A phenylalanine on a helix is the only aromatic residue in this site on the Thermococcus addiction module toxin RelE. The site spans helices and a neighbouring strand, and the binder is a 117-residue nanobody.

Target sequence: MSFRVIIGKNAEKGIRNLPPAHLNRFAELVEALKINPVPVESFDVKKMRGSDRAYRVRLGSYRVLYTVHWDEDTVVILKVEPRERAYR

Starting binder sequence: QLQLVESGGGLVQAGGSMRLSCAASGFTNILVIGWHRQAPGKQRELVAKIYGGSTSYDDSVKGRFTISRDNTKNTVYLQMNSLKVEDTAVYYCAALGISGGDANWYWGQGTQVTVSS

Co-folded model of the target and the binder:
């Protein structure tokens, strides 16, 4: 079984700002999500409180927020952003 | 619109060298790009890939093949040295890329590499 991975518009901006090392880990995450939408064995995944389908993954100083749509075999990546947001 | 276009293939004698090129266009982002090959009667296999600052090679080509990327042209190269007859195959450029939000694998048409002894 495989999942379709969709990158939301807000996440696309975050991906363009990723340093190369984080981009490598993000690419690995995308491949993992296509096979297993909750890849806890290889990534620091946490389910978001108050949601039955939202998760976050920590990638060094960045985090990835995504939702899993089990009925459509689809993962939607909503945000890619600094984990400890500096004021800007 | 979305395209991966390979070039540089052809006929070469064993022990020789050849460089393949893959021009990518129409992608919002490319997460992984690299080369696969398929010899007659065999399954397609990964040869080399590049993502970010990292590369990965199949054991059969380590030390002989080098993958590189020209970020200014969005082009990926495969330098193939010390070519062997068993390197004969159709070589495909492939990318895990984002287009219209969809993160998927895309493939070129392939370029033939023939190594004669």
């Amino acid at each position: 079984m495989s999942f379709r991975v969709i990158i939301g518009k807000n996440a696309e901006k975050g991906i363009r700002n990723l340093p190369p090392a984080h981009l490598n880990r993000f690419a690995e995450l995308v491949e993992a999500l296509k096979i297993n939408p909750v890849p806890v064995e290889s990534f620091d995944v946490k389910k978001m409180r108050g949601s039955d389908r939202a998760y976050r993954v920590r990638l060094g100083s960045y985090r990835v927020l995504y939702t899993v749509h089990w009925d459509e075999d689809t993962v939607v990546i909503l945000k890619v952003e600094p984990r400890e947001r500096a004021y800007r | 619109q979305l395209q991966l276009v390979e070039s540089g293939g052809g006929l070469v004698q064993a022990g020789g060298s050849m460089r393949l090129s893959c021009a990518a266009s129409g992608f919002t982002n490319i997460l992984v790009i690299g080369w696969h090959r398929q010899a007659p009667g065999k399954q397609r296999e990964l040869v080399a890939k590049i993502y970010g600052g990292s590369t990965s090679y199949d054991d059969s080509v380590k030390g002989r093949f080098t993958i590189s990327r020209d970020n200014t042209k969005n082009t990926v190269y495969l330098q193939m040295n010390s070519l062997k007859v068993e390197d004969t195959a159709v070589y495909y450029c492939a990318a895990l890329g984002i287009s219209g939000g969809d993160a998927n694998w895309y493939w070129g048409q392939g370029t033939q590499v023939t190594v004669s002894s």

Every structure and outcome here is a computed prediction, with no measured affinity behind it. Numbering runs sequentially along each chain and follows no antibody scheme. Each mutant is made from, and compared with, the parent, meaning the best design so far. Mutations always name binder residues.

## Mutant 1

Problem: Binder Tyr51, in CDR2, rests against target Asn24. Can I order p.Tyr51Thr without worrying about losing binding?

Solution: Yes, predicted binding improves greatly, and this becomes the parent. Thr51 touches target Leu23 and Asn24 and hydrogen-bonds to the latter, suggesting that a short hydroxyl side chain fits better than the ring. Elsewhere, binder Trp105 meets target Glu31, while binder Leu31, Leu96 and Ala103 lose some packing.

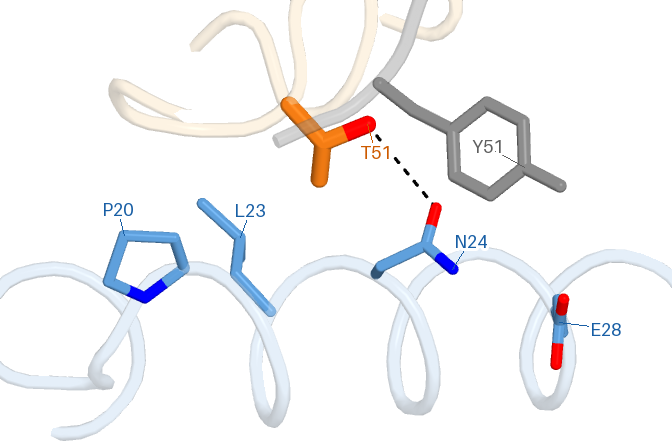
Mutation p.Tyr51Thr, old side chain gray and new orange, with target Leu23 and Asn24 in blue. The close-ups each come from a single predicted structure, whose polar contacts are dashed; only those that persist from model to model count as bonds in the text.

## Mutant 2

Problem: Binder Gly52 and Gly53 graze target Leu23 and Pro20 respectively, while CDR3 Gly101 pairs backbones with target Ile7. Good or bad for binding: p.Gly52Tyr + p.Gly53Arg + p.Gly101His?

Solution: Very bad, by prediction, and no reliable pose emerges. The loops may need glycine's small size or flexibility, but no single mutation can be blamed.

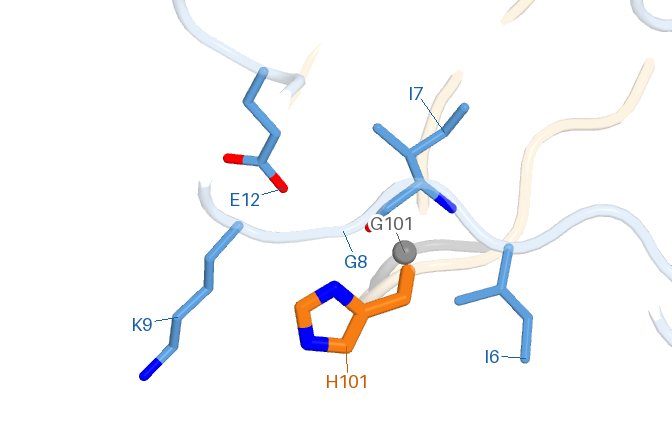
Mutation p.Gly101His near target Ile6, Ile7 and Gly8.

## Mutant 3

Problem: Binder Gly101 hydrogen-bonds to target Ile7 through backbone atoms alone. Does p.Gly101Asp leave binding unchanged?

Solution: No, predicted binding falls steeply. Without a dependable pose the cause is uncertain, but a side chain may crowd the strand or disfavor the loop's shape.

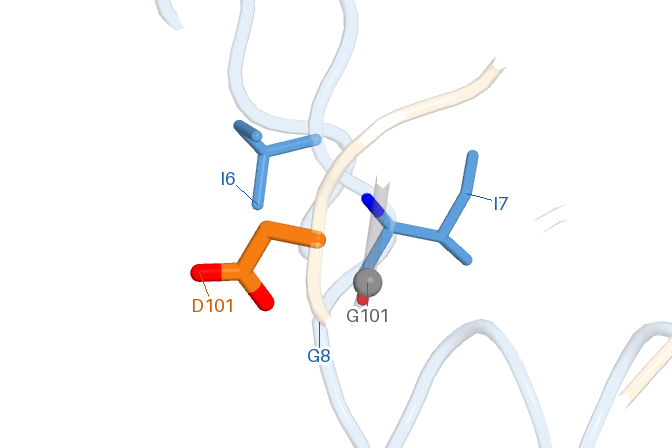
Mutation p.Gly101Asp overlaid on the parent's pose, beside target Ile6, Ile7 and Gly8.

## Mutant 4

Problem: Binder Asn29 brushes target Glu12 and Arg16, Ile98 contacts target Ile7 and Glu12, and Trp105 packs and hydrogen-bonds with target Glu31. Would p.Asn29Ser + p.Ile98Val + p.Trp105Gln make binding worse or better?

Solution: Much worse, as modelled, with no trustworthy placement. All three side chains shrink, so lost packing is plausible.

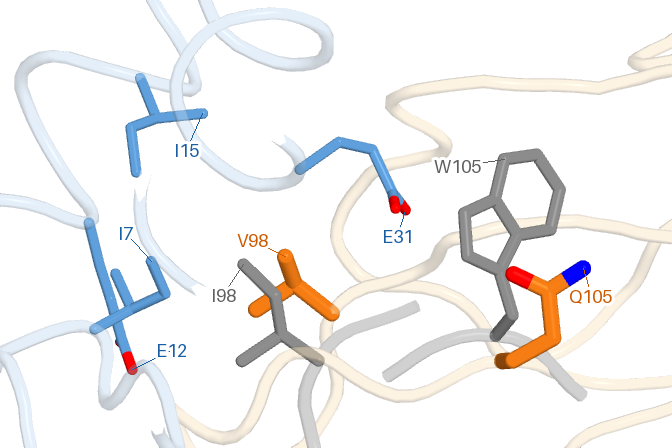
Mutations p.Ile98Val + p.Trp105Gln with target Ile7, Glu12 and Glu31.

## Mutant 5

Problem: In CDR3, Gly101 bonds to target Ile7, Asp102 forms a salt bridge with target Arg4, and Trp105 engages target Glu31. Can I order p.Gly101Ile + p.Asp102Ile + p.Trp105Arg without risking binding?

Solution: No, binding is expected to drop sharply, and the pose is unresolved. Replacing Gly101 is a suspect, though not isolated here.

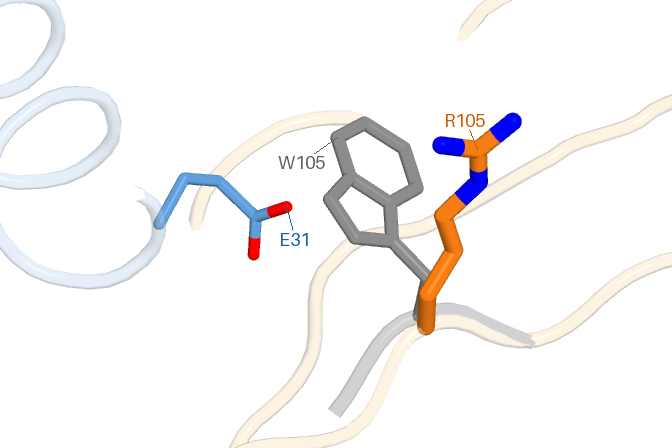
Mutation p.Trp105Arg laid onto the parent's pose, near target Glu31.

## Mutant 6

Problem: Binder Leu31 lies against target Phe26, Ser54 skims target Pro20, and Gly101 pairs with target Ile7. Good or bad for binding: p.Leu31Met + p.Ser54Leu + p.Gly101Val?

Solution: Bad, with a large predicted loss. Yet Met31 reaches target Ile15, Leu23 and Phe26, Leu54 grazes target Pro20 and Ala21, and Val101 keeps the backbone bond while touching target Ile6. These contacts do not explain the loss.

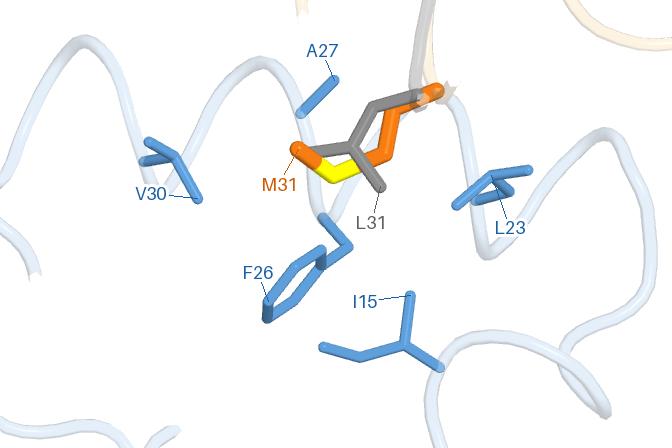
Mutation p.Leu31Met among target Ile15, Leu23 and Phe26.

## Mutant 7

Problem: Binder Val32 and Ser54 lightly touch target Ala27 and Pro20 respectively, and Leu96 sits against target Ala27. Does p.Val32Tyr + p.Ser54Tyr + p.Leu96Ile leave binding unchanged?

Solution: No, computed binding goes far down, with no convincing complex. The new aromatic rings may be too bulky for this helix face.

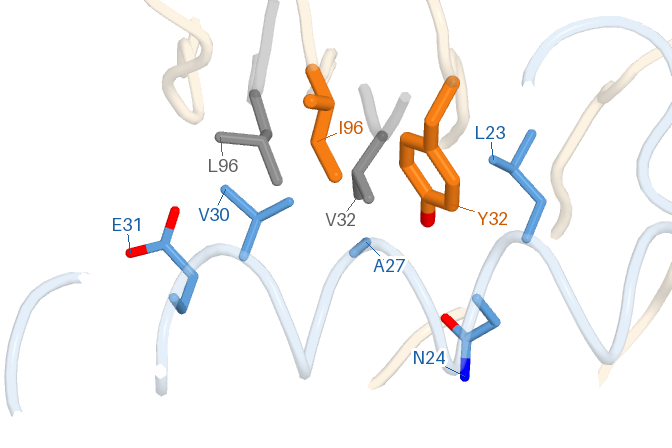
Mutations p.Val32Tyr + p.Leu96Ile near target Asn24, Ala27 and Val30.

## Mutant 8

Problem: Binder Thr51, Gly101 and Trp105 hydrogen-bond to target Asn24, Ile7 and Glu31 respectively. Hypothetically, would p.Thr51Tyr + p.Gly101Asp + p.Trp105Phe make this binder worse or better?

Solution: Far worse in prediction, without a settled pose. Tyr51 and Asp101 each fare poorly in single comparisons, so this says little about Phe105.

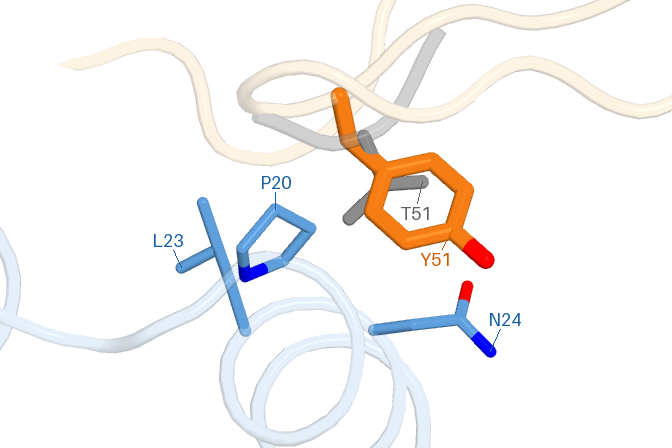
Mutation p.Thr51Tyr superimposed on the parent's pose, by target Pro20, Leu23 and Asn24.

## Mutant 9

Problem: Binder Lys49, in CDR2, hydrogen-bonds to target Asn24. Can I order p.Lys49Asn and expect to keep binding?

Solution: No, predicted binding drops heavily, and the binder cannot be placed reliably. Asparagine may be too short to supply lysine's bond, and it also removes a positive charge.

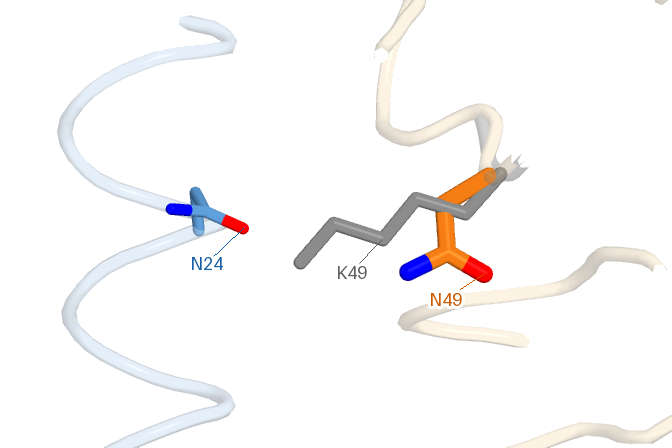
Mutation p.Lys49Asn overlaid on the parent's pose, near target Asn24.

## Mutant 10

Problem: Binder Thr51 contacts target Leu23 and Asn24, Ile98 meets target Ile7 and Glu12, and Asp102 pairs charges with target Arg4. Good or bad for binding: p.Thr51Gln + p.Ile98Arg + p.Asp102Arg?

Solution: Very bad, as computed, leaving no credible pose. Arg102 could repel target Arg4, and the other longer side chains may fit poorly.

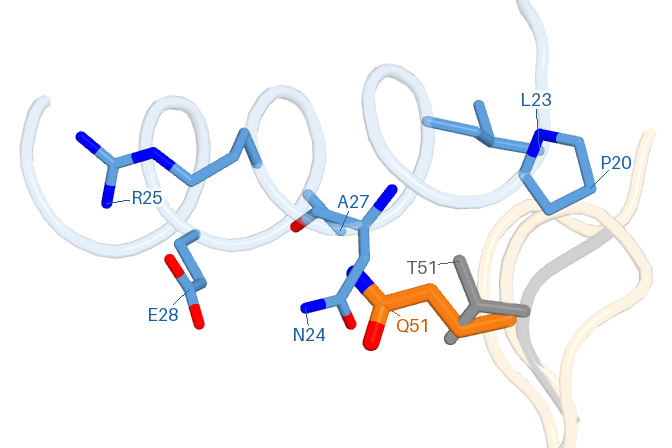
Mutation p.Thr51Gln laid onto the parent's pose, beside target Leu23 and Asn24.

## Mutant 11

Problem: Binder Thr28 and Lys49 hydrogen-bond to target Glu12 and Asn24 respectively, while Gly52 skims target Leu23. Does p.Thr28Ser + p.Lys49Arg + p.Gly52His leave binding unchanged?

Solution: No, modelled binding falls greatly. Ser28 has no stable contact, and Arg49 only brushes target Asn24 and Glu28. His52 meets target Pro20 and binder Val32 meets target Ala27, but this packing apparently cannot offset the lost hydrogen bonds.

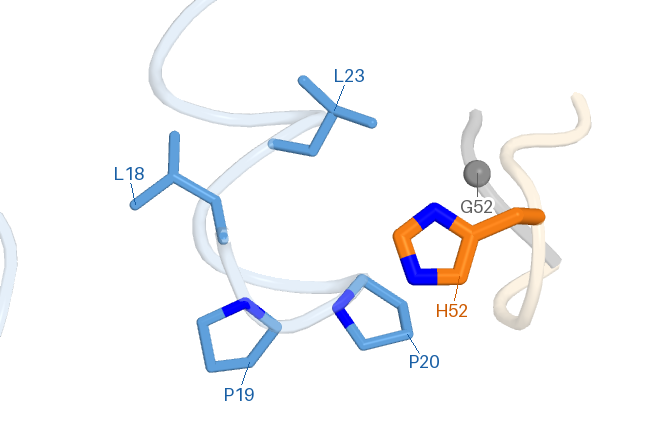
Mutation p.Gly52His near target Pro19, Pro20 and Leu23.

## Mutant 12

Problem: Binder Thr51 bonds to target Asn24, Ile98 leans on target Ile7 and Glu12, and Asp102 bridges to target Arg4. Would p.Thr51Arg + p.Ile98Val + p.Asp102Ala make binding worse or better?

Solution: Much worse, by prediction, with the pose uncertain. Arginine may overfill threonine's space, while the other mutations trim contacting side chains.

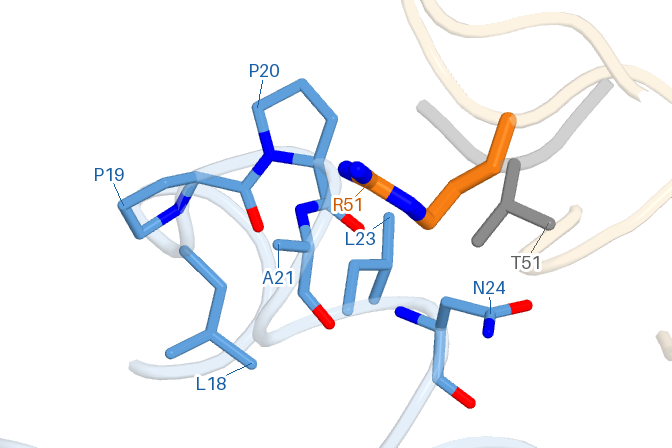
Mutation p.Thr51Arg superimposed on the parent's pose, near target Pro20, Leu23 and Asn24.

## Mutant 13

Problem: In CDR1, Thr28 hydrogen-bonds to target Glu12, and Asn29 grazes target Glu12 and Arg16. Can I order p.Thr28Ser + p.Asn29Tyr without worrying about losing binding?

Solution: Yes, binding is predicted to improve, and both mutations carry forward. Ser28 keeps the bond to target Glu12 and adds a backbone hydrogen bond with target Arg16. Tyr29 covers target Ile15, Arg16 and Leu23, plausibly burying nonpolar surface, though neither mutation is tested alone.

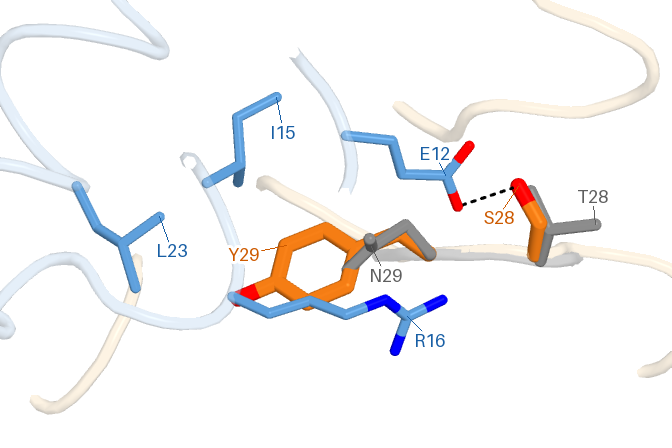
Mutations p.Thr28Ser + p.Asn29Tyr with target Glu12, Ile15, Arg16 and Leu23.

## Mutant 14

Problem: Binder Tyr29 covers target Ile15, Arg16 and Leu23, Asp102 salt-bridges target Arg4 and touches target Ile6, and Trp105 rests on target Glu31. Good or bad for binding: p.Tyr29Ile + p.Asp102Leu + p.Trp105His?

Solution: Good, as modelled, so this becomes the parent. Ile29 contacts target Glu12, Ile15 and Arg16, and Leu102 lies against target Arg4. His105 hydrogen-bonds to target Glu31 and packs against it and target Lys34. Binder Ala103 regains packing with target Val5, while Ser28 loses its bond to target Glu12. Together, the gains seem to outweigh that bond and the salt bridge.

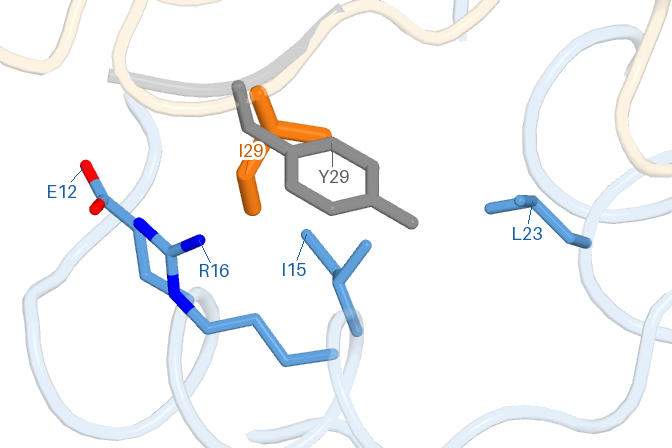
Mutation p.Tyr29Ile beside target Glu12, Ile15 and Arg16.

## Mutant 15

Problem: Binder Leu102 lies against target Arg4. Does p.Leu102Ile leave binding unchanged?

Solution: Yes, predicted binding is about the same, and the parent stays. Ile102 only skims target Arg4 and Val5, but binder Asn104 gains a hydrogen bond to target Lys34, which may compensate.

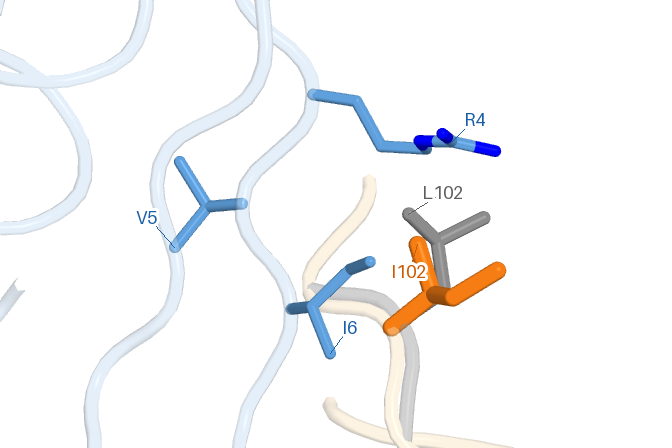
Mutation p.Leu102Ile with target Arg4, Val5 and Ile6.

## Mutant 16

Problem: Binder Ile29 contacts target Glu12, Ile15 and Arg16. Hypothetically, would p.Ile29Asn make this binder worse or better?

Solution: Worse, by prediction. Asn29 retains only target Glu12. Although binder Ser28 regains its bond there and Leu102 reaches target Ile6, the polar amide probably cannot replace isoleucine's hydrophobic packing.

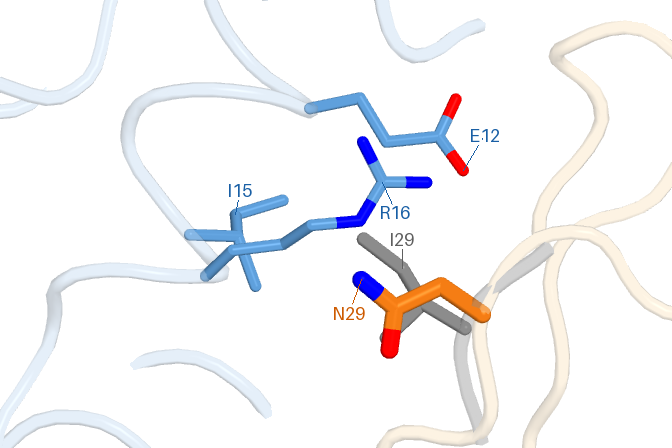
Mutation p.Ile29Asn near target Glu12, Ile15 and Arg16.

## The resulting design

Mutant 14 is the best overall, with far better predicted binding than the start. It carries p.Thr28Ser + p.Asn29Ile + p.Tyr51Thr + p.Asp102Leu + p.Trp105His, and its interface is modelled with confidence.

Final binder sequence: QLQLVESGGGLVQAGGSMRLSCAASGFSIILVIGWHRQAPGKQRELVAKITGGSTSYDDSVKGRFTISRDNTKNTVYLQMNSLKVEDTAVYYCAALGISGGLANHYWGQGTQVTVSS

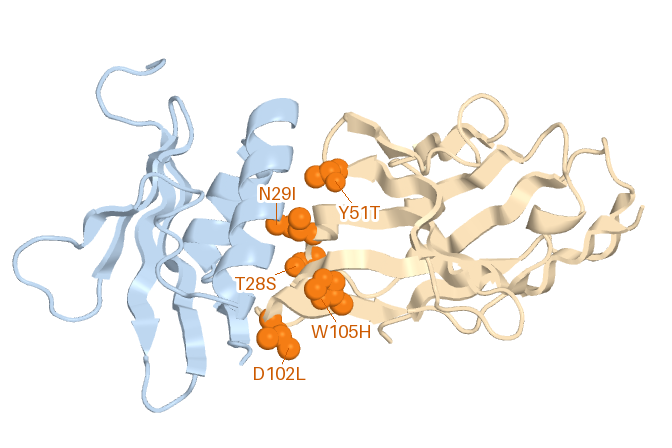
The whole final complex, target pale blue and binder pale orange, with side chains that differ from the start as orange spheres.

## What this target wants

Along the target's helices, the predictions favor compact threonine at binder position 51, against target Asn24, and a hydrophobic side chain at 29, over target Ile15 and Arg16. Binder Leu31 covers target Phe26, and Leu96 meets target Val30 and Glu31. Histidine at 105 offers target Glu31 a hydrogen bond, though its own contribution is not isolated.

Along the strand, they favor backbone pairing of binder Gly101 and Ala103 with target Ile7 and Val5, supported by binder Ile98. Position 102 accepts leucine or isoleucine, so a salt bridge to target Arg4 appears optional.

The predictions argue against replacing binder Gly101 or Lys49, even though the lysine is not among the final contacts. They also disfavor bulky side chains at 51 and asparagine at 29. Added bulk at binder positions 52 to 54 deserves caution, although it is tested only alongside other mutations.